Q: This site on a bacterial DUF3768 domain-containing protein mixes aromatic and aliphatic side chains with charged groups and backbone that can form hydrogen bonds. How does a nanobody cover the oily parts while satisfying the polar ones?

The target is: MDAIMNDVKVQRIALLNDAFRKSGFGVVLTCGVQSVHDLQVLLKAVREFNSFDENNDPYGERDFGRINWFGDKVFWKIDYYNRSMDAWEDPLSPNCQRVLTVMLADEY

The starting nanobody is: EVQLVESGGGLVQPGRSLTLSCAASGFTIRTYYMGWYRQAPGKQRELVAAIQLDSTKYADSVKGRFTISRDNAKNSIYLQMNSLRPEDTALYYCAARDMFSDAMYWGQGTQVTVSS

The predicted pose of the binder on its target:
């Protein structure tokens, strides 16, 4: 029973994370990633990212990914904040503010 | 198994055009970094042109003369080479980079010779 309820929660989190990432809103770019080749098309690659598996997404939340982009190793990650942006918030809370950060692997 | 098969090389006169093709199998190419590299005798292998999604990149020596393109339906990339020069003579390789690792996959190469 608890494992089934956890799977339902994870699937809901993943749906919210996918919708947020695909929207293109709430994106933070680190200094290094702003210098990559063709940044706007990279951001399209992040919005369209679909290469999840149990090695890179073991909890199924679809909140992290890696992209080899013209020789740069790029990471993206979704974090969950309260409305004040000063603490963690439950990703299923209506008060959750999601932030997508896109960064180079060496900035992580 | 990942496989890249180049074709279209040959002997051409300076100023003429040639189109190289690379058919990929074992993966769907649309989102992957793919490129054309070349190696002249006695030189290191160098990037000629690359494509990933709608983004392209060219070596300075070929800008304005060469065009890389991708046909997702045929799972293939192409290199249109215009205004060929003797210094374009090389063995041309198709390459793909794995999405996550540092691995590169290479074709066997196709020879392009530009000579009078």
């Amino acid at each position: 029973m608890d494992a089934i309820m956890n799977d339902v929660k994870v699937q809901r989190i993943a749906l919210l994370n996918d919708a947020f990432r695909k929207s293109g809103f709430g994106v933070v770019l680190t200094c290094g990633v702003q210098s990559v080749h063709d940044l706007q098309v990279l951001l399209k690659a992040v919005r369209e990212f679909n290469s999840f598996d149990e090695n890179n997404d073991p909890y199924g939340e679809r909140d992290f990914g890696r992209i080899n982009w013209f020789g740069d190793k790029v990471f993206w990650k979704i974090d969950y904040y309260n409305r004040s942006m000063d603490a963690w918030e439950d990703p299923l809370s209506p008060n959750c503010q999601r932030v997508l950060t896109v960064m180079l692997a060496d900035e992580y | 198994e990942v496989q890249l098969v180049e074709s279209g090389g040959g002997l051409v006169q300076p100023g003429r055009s040639l189109t190289l093709s690379c058919a990929a199998s074992g993966f769907t190419i649309r989102t992957y970094y793919m490129g054309w590299y070349r190696q002249a005798p006695g030189k290191q292998r160098e990037l000629v042109a690359a494509i990933q999604l709608d983004s392209t990149k060219y070596a300075d020596s070929v800008k304005g003369r060469f065009t890389i393109s991708r046909d997702n339906a045929k799972n293939s990339i192409y290199l249109q080479m215009n205004s060929l020069r003797p210094e374009d003579t090389a063995l041309y390789y198709c390459a793909a980079r794995d999405m996550f690792s540092d691995a590169m996959y290479w074709g066997q190469g196709t020879q392009v010779t530009v000579s009078s």

A: We can compare variants with their parent, the best design so far. All structures and binding effects here are computed, not measured. Mutations are always in the nanobody, and numbering runs sequentially along each chain, not by an antibody scheme.

Q: Leu53 in CDR2 rests on target Ala45, and Asp102 in CDR3 forms a salt bridge with target Lys73. How would you characterise Leu53Val + Asp102Tyr?

A: Very unfavourable: predicted binding suffers, and no reliable complex emerges. Shortening one side chain and removing the other's charge could each contribute.

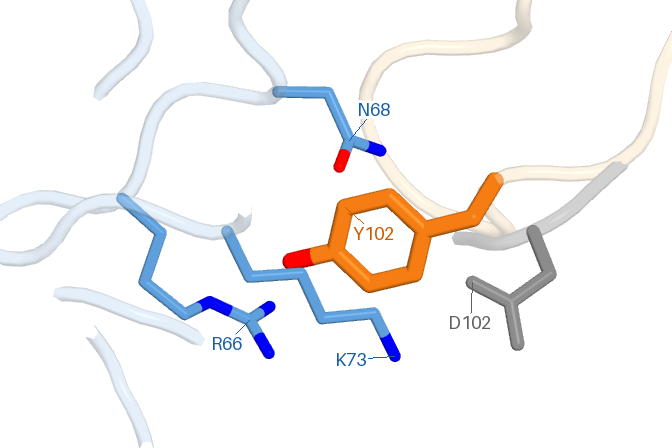
Asp102Tyr is laid onto the parent's pose near target Arg66, Asn68 and Lys73, with the old side chain gray, the new one orange and target residues blue. In every panel, a dashed line is a polar contact in that particular model; only those that persist from model to model count as bonds in the text.

Q: Tyr33 in CDR1 touches target Phe70. Gln52 in CDR2 lies against target Trp69 and Phe70 and hydrogen-bonds to the backbone of Asn68 and Phe70. Does Tyr33Trp + Gln52Leu raise, lower or preserve binding?

A: It lowers predicted binding sharply, leaving the nanobody's placement uncertain. Tryptophan may crowd target Phe70, but this pair cannot separate the two effects.

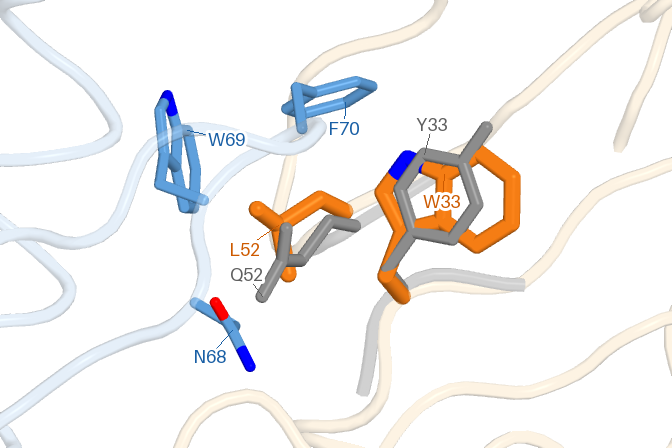
Tyr33Trp + Gln52Leu is overlaid on the parent's pose beside target Asn68, Trp69 and Phe70.

Q: Should Leu53Tyr + Met104Glu go into affinity maturation? Leu53 touches only target Ala45, and Met104 in CDR3 has no steady partner.

A: Yes; it is predicted to boost binding and becomes the parent. Tyr53 spans target Val41, Lys44, Ala45 and Glu48 on a helix, reaches Trp69 and hydrogen-bonds to Glu48. Binder Arg30 loses its salt bridge to that glutamate, and binder Phe100 trades target Arg66 for Phe49. Tyrosine's reach and polar tip plausibly suit this partly charged surface, though Glu104 could contribute even without a steady contact.

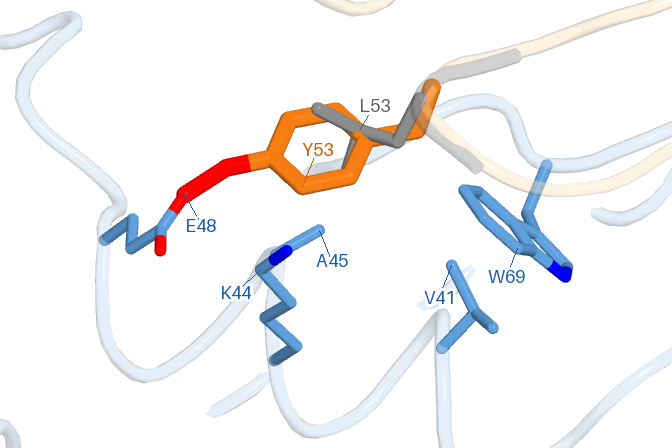
Leu53Tyr is shown with target Val41, Lys44, Ala45, Glu48 and Trp69.

Q: Say whether Gln52Leu alone hurts or helps. It removes the amide that bonds to the backbone of target Asn68 and Phe70.

A: Neither, by prediction, so the parent stays. Leucine still sits against target Trp69 and Phe70, and its oily surface may offset the lost hydrogen bonds.

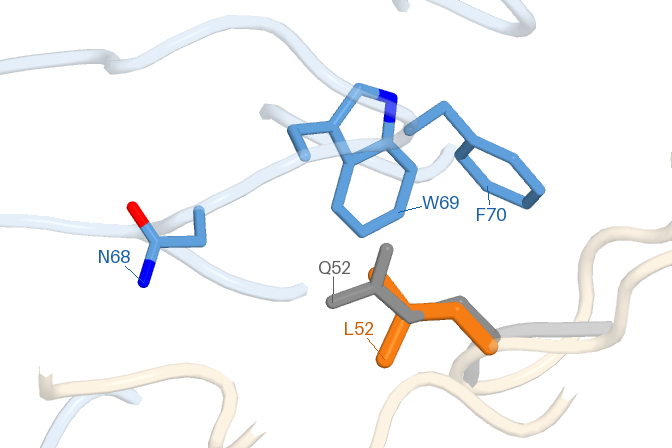
Gln52Leu is shown with target Asn68, Trp69 and Phe70.

Q: Met99 in CDR3 nestles against target Ile67 and Trp69 and pairs its backbone with that of Asn68. Does Met99Ile help or hurt?

A: It hurts predicted binding. Isoleucine keeps only the Ile67 contact, and binder Tyr53 loses target Val41. Branching next to the backbone may disturb pairing with the target strand.

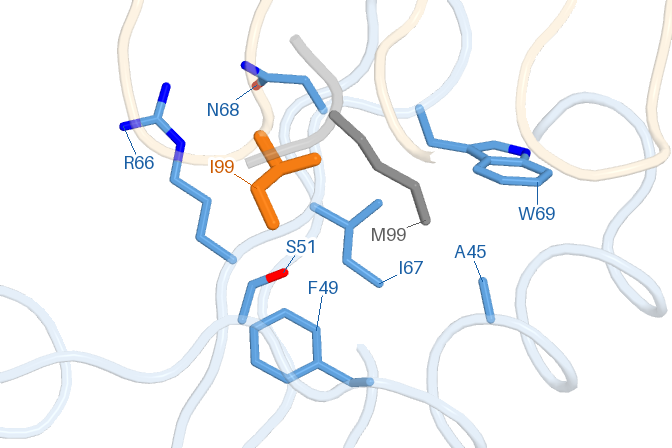
Met99Ile is shown with target residues including Ile67, Asn68 and Trp69.

Q: Tyr53 covers the target helix, while the backbone of Thr56 in CDR2 bonds to target His37. Is Tyr53His + Thr56Gly expected to increase affinity?

A: No; a large decrease is expected, with no dependable binding geometry. The smaller ring may cover less helix, and glycine may loosen the loop.

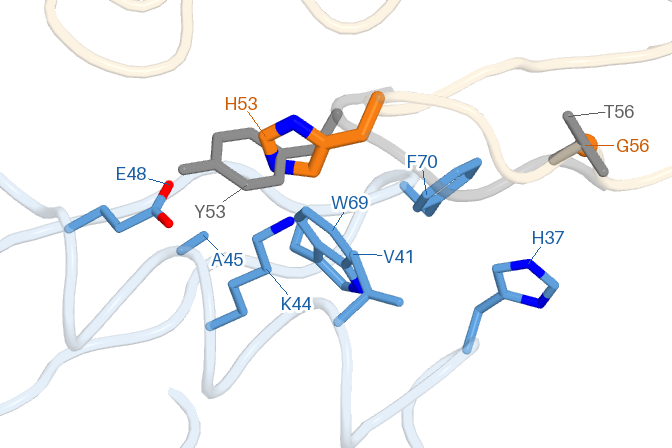
Tyr53His + Thr56Gly is overlaid on the parent's pose near target His37, Val41, Lys44 and Glu48.

Q: Tyr33 touches target Phe70. Ser55 in CDR2 hydrogen-bonds to target His37 and Asp38 and fits against Val41 and Phe70. Characterise Tyr33His + Ser55Asn.

A: Strongly unfavourable: modelled binding suffers, and the complex is unresolved. Asparagine may be too large for serine's niche, though histidine could also be responsible.

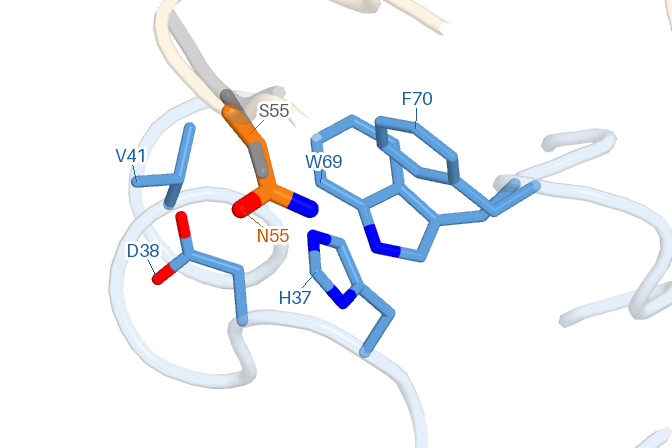
Ser55Asn is overlaid on the parent's pose among target His37, Asp38, Val41, Trp69 and Phe70.

Q: Consider Asp98Arg in CDR3, where the aspartate's backbone bonds to target Asn68. What happens to binding?

A: It is predicted to fall steeply, with no trustworthy pose. A backbone contact does not explain that; perhaps the added bulk or reversed charge upsets the loop.

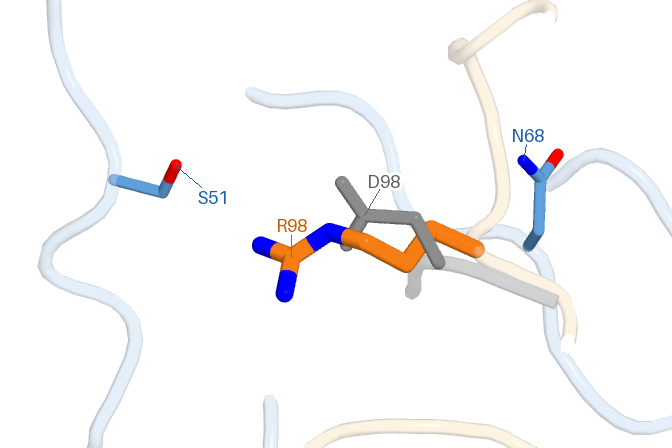
Asp98Arg is overlaid on the parent's pose near target Ser51 and Asn68.

Q: Should Gln52Ile + Tyr53Leu go forward? Both old residues touch target Trp69, with glutamine bonding to target backbone and tyrosine to Glu48.

A: No; it severely undermines predicted binding, and no convincing complex forms. Neither new side chain can hydrogen-bond, which may leave this stretch too nonpolar.

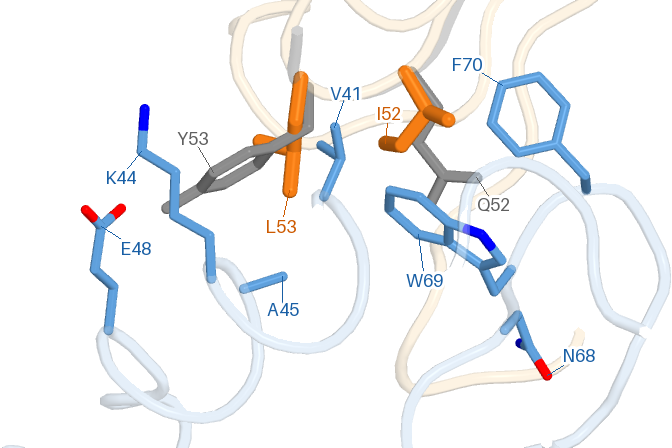
Gln52Ile + Tyr53Leu is overlaid on the parent's pose near target Glu48, Asn68, Trp69 and Phe70.

Q: Tyr53 lies along the target helix and Met99 against the target strand. Say whether Tyr53Lys + Met99Ile hurts or helps.

A: It hurts badly in the prediction, and the contacts cannot be trusted. Met99Ile is already costly alone, and changing the helix contact may compound that.

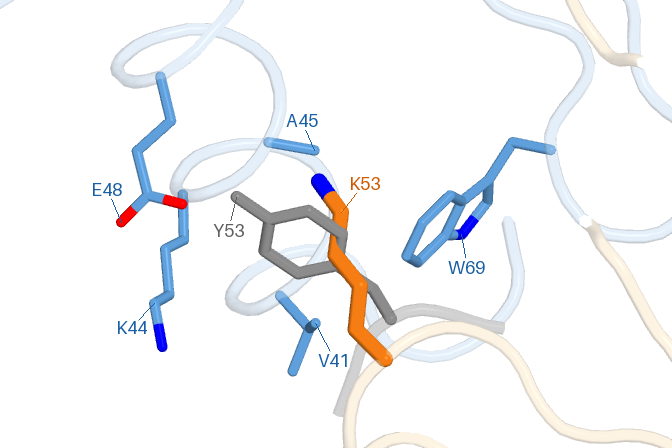
Tyr53Lys is overlaid on the parent's pose beside target Val41, Lys44, Ala45, Glu48 and Trp69.

Q: Does Met99Leu help or hurt, given methionine's contacts with target Ile67, Asn68 and Trp69?

A: It hurts modelled binding. Leucine keeps Ile67 and the backbone pairing but misses Trp69, while binder Tyr53 loses target Val41, Lys44 and its bond to Glu48. Methionine's long, unbranched chain may help seat both loops.

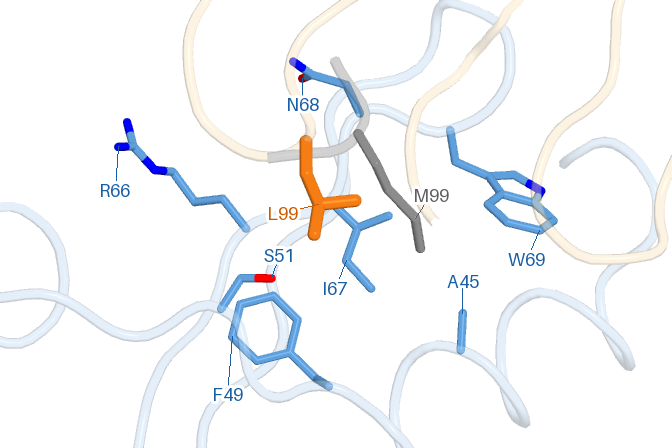
Met99Leu is shown with target residues including Ile67, Asn68 and Trp69.

Q: Tyr33Glu replaces a ring touching target Phe70 with an acid. Is affinity expected to increase?

A: Yes, an increase is expected, and this becomes the parent. Glu33 also touches Phe70, so the contacts leave the gain unexplained. A flexible polar group may better suit the edge of this target loop.

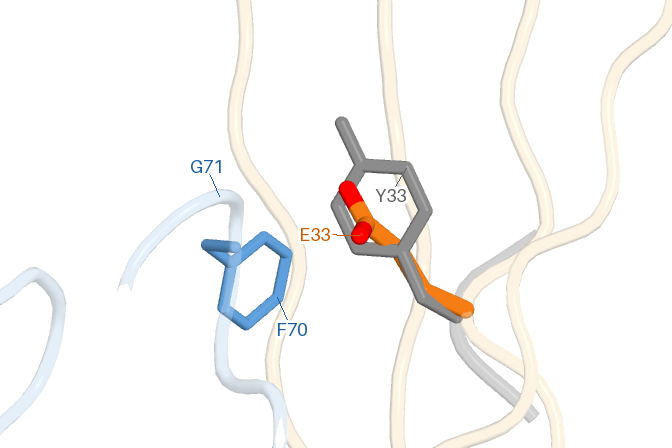
Tyr33Glu is shown with target Phe70 and Gly71.

Q: Gln52 still bonds to target backbone, and Phe100 in CDR3 leans on target Phe49 and Ser51. Characterise Gln52Leu + Phe100Tyr.

A: Favourable: predicted binding improves, and both mutations join the parent. Leu52 covers target Trp69 and Phe70, Tyr100 keeps phenylalanine's partners, and binder Glu33 gains a bond to the Phe70 backbone, although binder Ser55 loses Trp69. Glu33 may take over a polar role from Gln52. Leucine alone is neutral in an earlier parent, but neither mutation is isolated in this one.

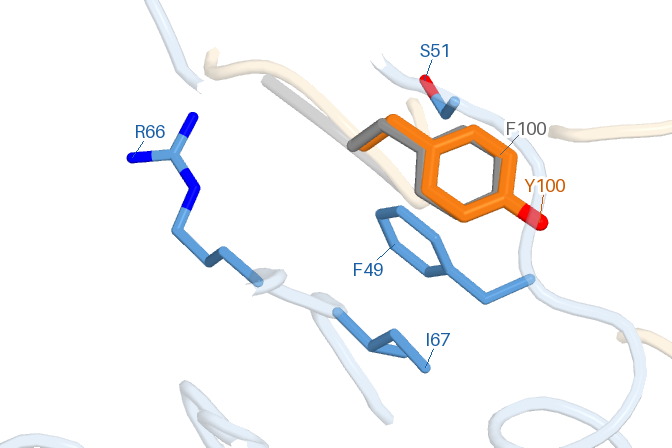
Phe100Tyr is shown with target Phe49, Ser51, Arg66 and Ile67.

Q: Consider Tyr53Lys alone. Tyrosine touches target Val41, Lys44, Ala45 and Trp69 and bonds to Glu48. Is binding raised, lowered or preserved?

A: Roughly preserved, by prediction, and the parent keeps tyrosine. Lysine only grazes Val41 and Trp69, while binder Ser55 regains Trp69. These sparse contacts do not explain the tolerance, though a positive charge near target Glu48 might compensate.

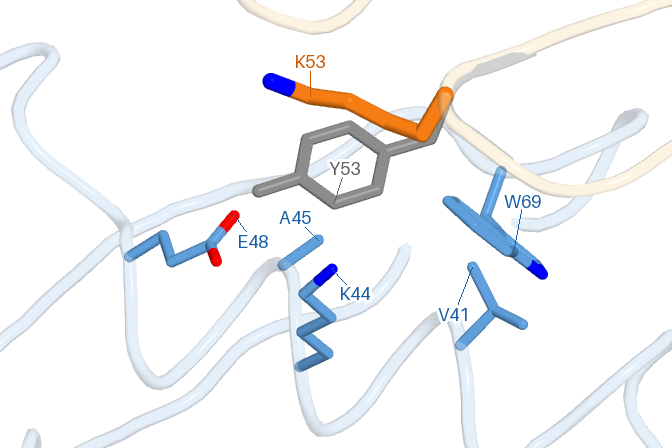
Tyr53Lys is shown with target Val41, Lys44, Ala45, Glu48 and Trp69.

Q: Thr56 bonds to target His37 through its backbone. Should Thr56His go into affinity maturation?

A: Optional; predicted binding seems unaffected, and it is not carried forward. The bond persists, probably because it needs no particular side chain, and binder Tyr53 adds packing against target Glu48.

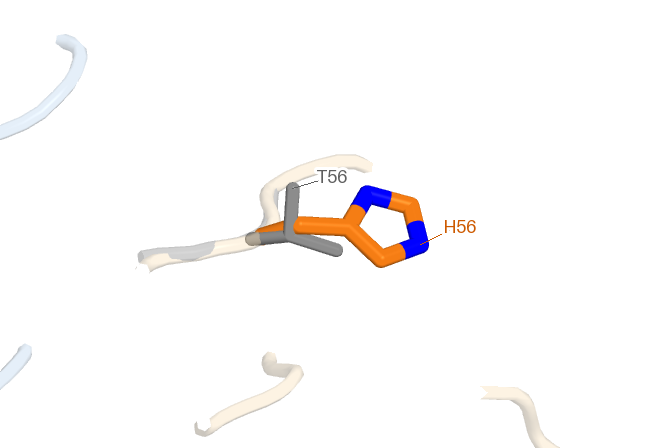
Thr56His is shown with no target residue close enough to draw.

Q: Asp98 and Met99 both bond to target Asn68 through their backbones, and methionine touches Ile67 and Trp69. Say whether Asp98Ala + Met99Gly hurts or helps.

A: It greatly hurts computed binding. Both backbone bonds survive, but methionine's packing vanishes, and binder Tyr53 loses target Val41, Lys44 and Glu48. Backbone bonding alone appears insufficient, though either mutation could contribute.

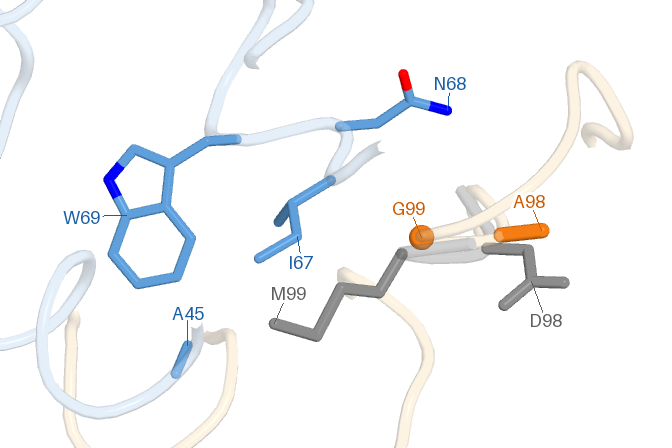
Asp98Ala + Met99Gly is shown with target Ala45, Ile67, Asn68 and Trp69.

Q: Glu33 now touches target Phe70 and bonds to its backbone. Does going back with Glu33Tyr help or hurt?

A: It hurts, with a large predicted loss. Tyrosine keeps the Phe70 contact but lacks the hydrogen bond, and binder Tyr53 adds packing on target Glu48. The missing bond may matter especially now that Leu52 cannot supply one.

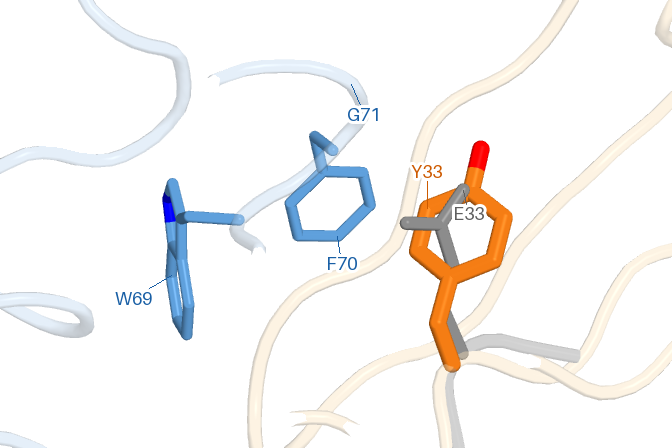
Glu33Tyr is shown with target Trp69, Phe70 and Gly71.

Q: Is Tyr53Leu + Met99Ile expected to increase affinity? The old residues cover the target helix and Ile67 respectively, and share target Trp69.

A: No; a decrease is expected. Leu53 touches only Trp69, and Ile99 keeps only backbone pairing with target Asn68. The shorter, branched side chains seem to fill the site less well.

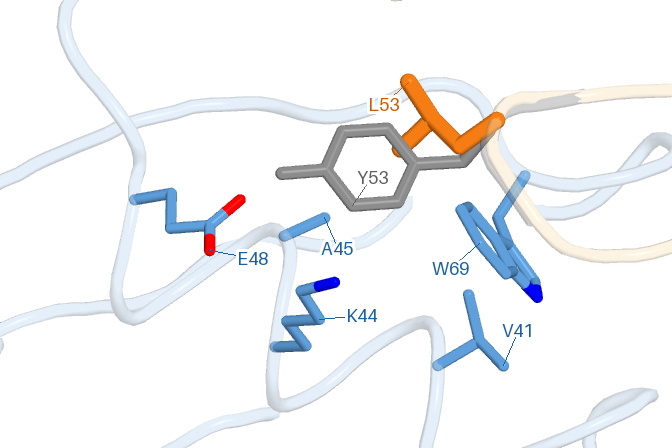
Tyr53Leu is shown with target Val41, Lys44, Ala45, Glu48 and Trp69.

Q: Met99 rests on target Ile67 and Trp69, and Asp102 now forms its salt bridge with target Arg66. Characterise Met99Asn + Asp102Trp.

A: Highly unfavourable: predicted binding suffers. Asn99 keeps Ile67 and adds a bond to target Asn68's backbone, Trp102 spreads over target Arg66, Ile67, Asn68 and Lys73, and binder Tyr100 reaches target Asn56. However, the salt bridge and methionine's Trp69 contact disappear, and binder Tyr53 loses much of its hold on the helix. Those losses may outweigh the new contacts.

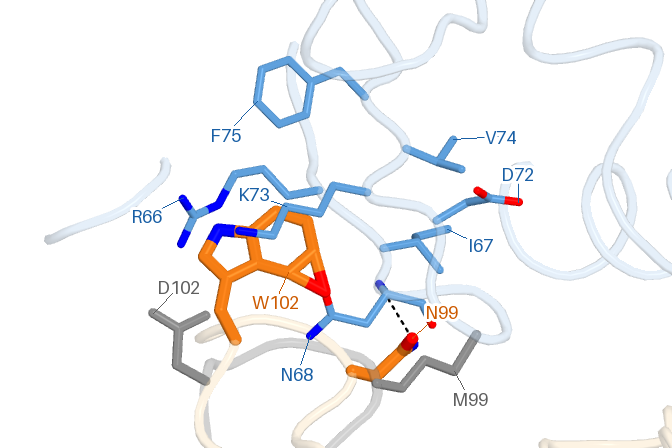
Met99Asn + Asp102Trp is shown with target residues including Arg66, Ile67, Asn68 and Lys73.

Q: Which design comes out best overall?

A: The one carrying Tyr33Glu + Gln52Leu + Leu53Tyr + Phe100Tyr + Met104Glu, which is predicted to bind far better than the start, with a confidently modelled interface.

Its sequence is: EVQLVESGGGLVQPGRSLTLSCAASGFTIRTYEMGWYRQAPGKQRELVAAILYDSTKYADSVKGRFTISRDNAKNSIYLQMNSLRPEDTALYYCAARDMYSDAEYWGQGTQVTVSS

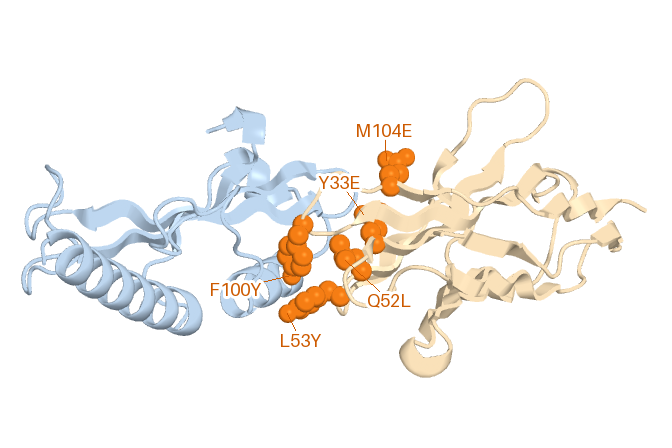
The final complex shows the target in pale blue and the binder in pale orange, with side chains that differ from the start as orange spheres.

Q: What does this target want from a binder?

A: The predictions favor flexible, unbranched Met99 against target Ile67 and Trp69, with its backbone paired to Asn68. Around target Phe70, they favor Glu33 to bond with the backbone, alongside Leu52 to cover the aromatic rings. At binder position 53, a long side chain with a polar tip suits the helix: tyrosine makes the broadest contact, though lysine does about as well in the best design.

The favored interface also has Tyr100 on target Phe49 and Ser51, small polar Ser55 beside target His37 and Asp38, and acidic Asp54 and Asp102 opposite target Lys44 and Arg66. Binder position 56 works through its backbone and tolerates histidine.

The predictions argue against leucine or isoleucine at binder position 99, arginine at 98 and a return to tyrosine at 33. Replacing Ser55 or Asp102 also looks risky, although that evidence comes only from paired mutations.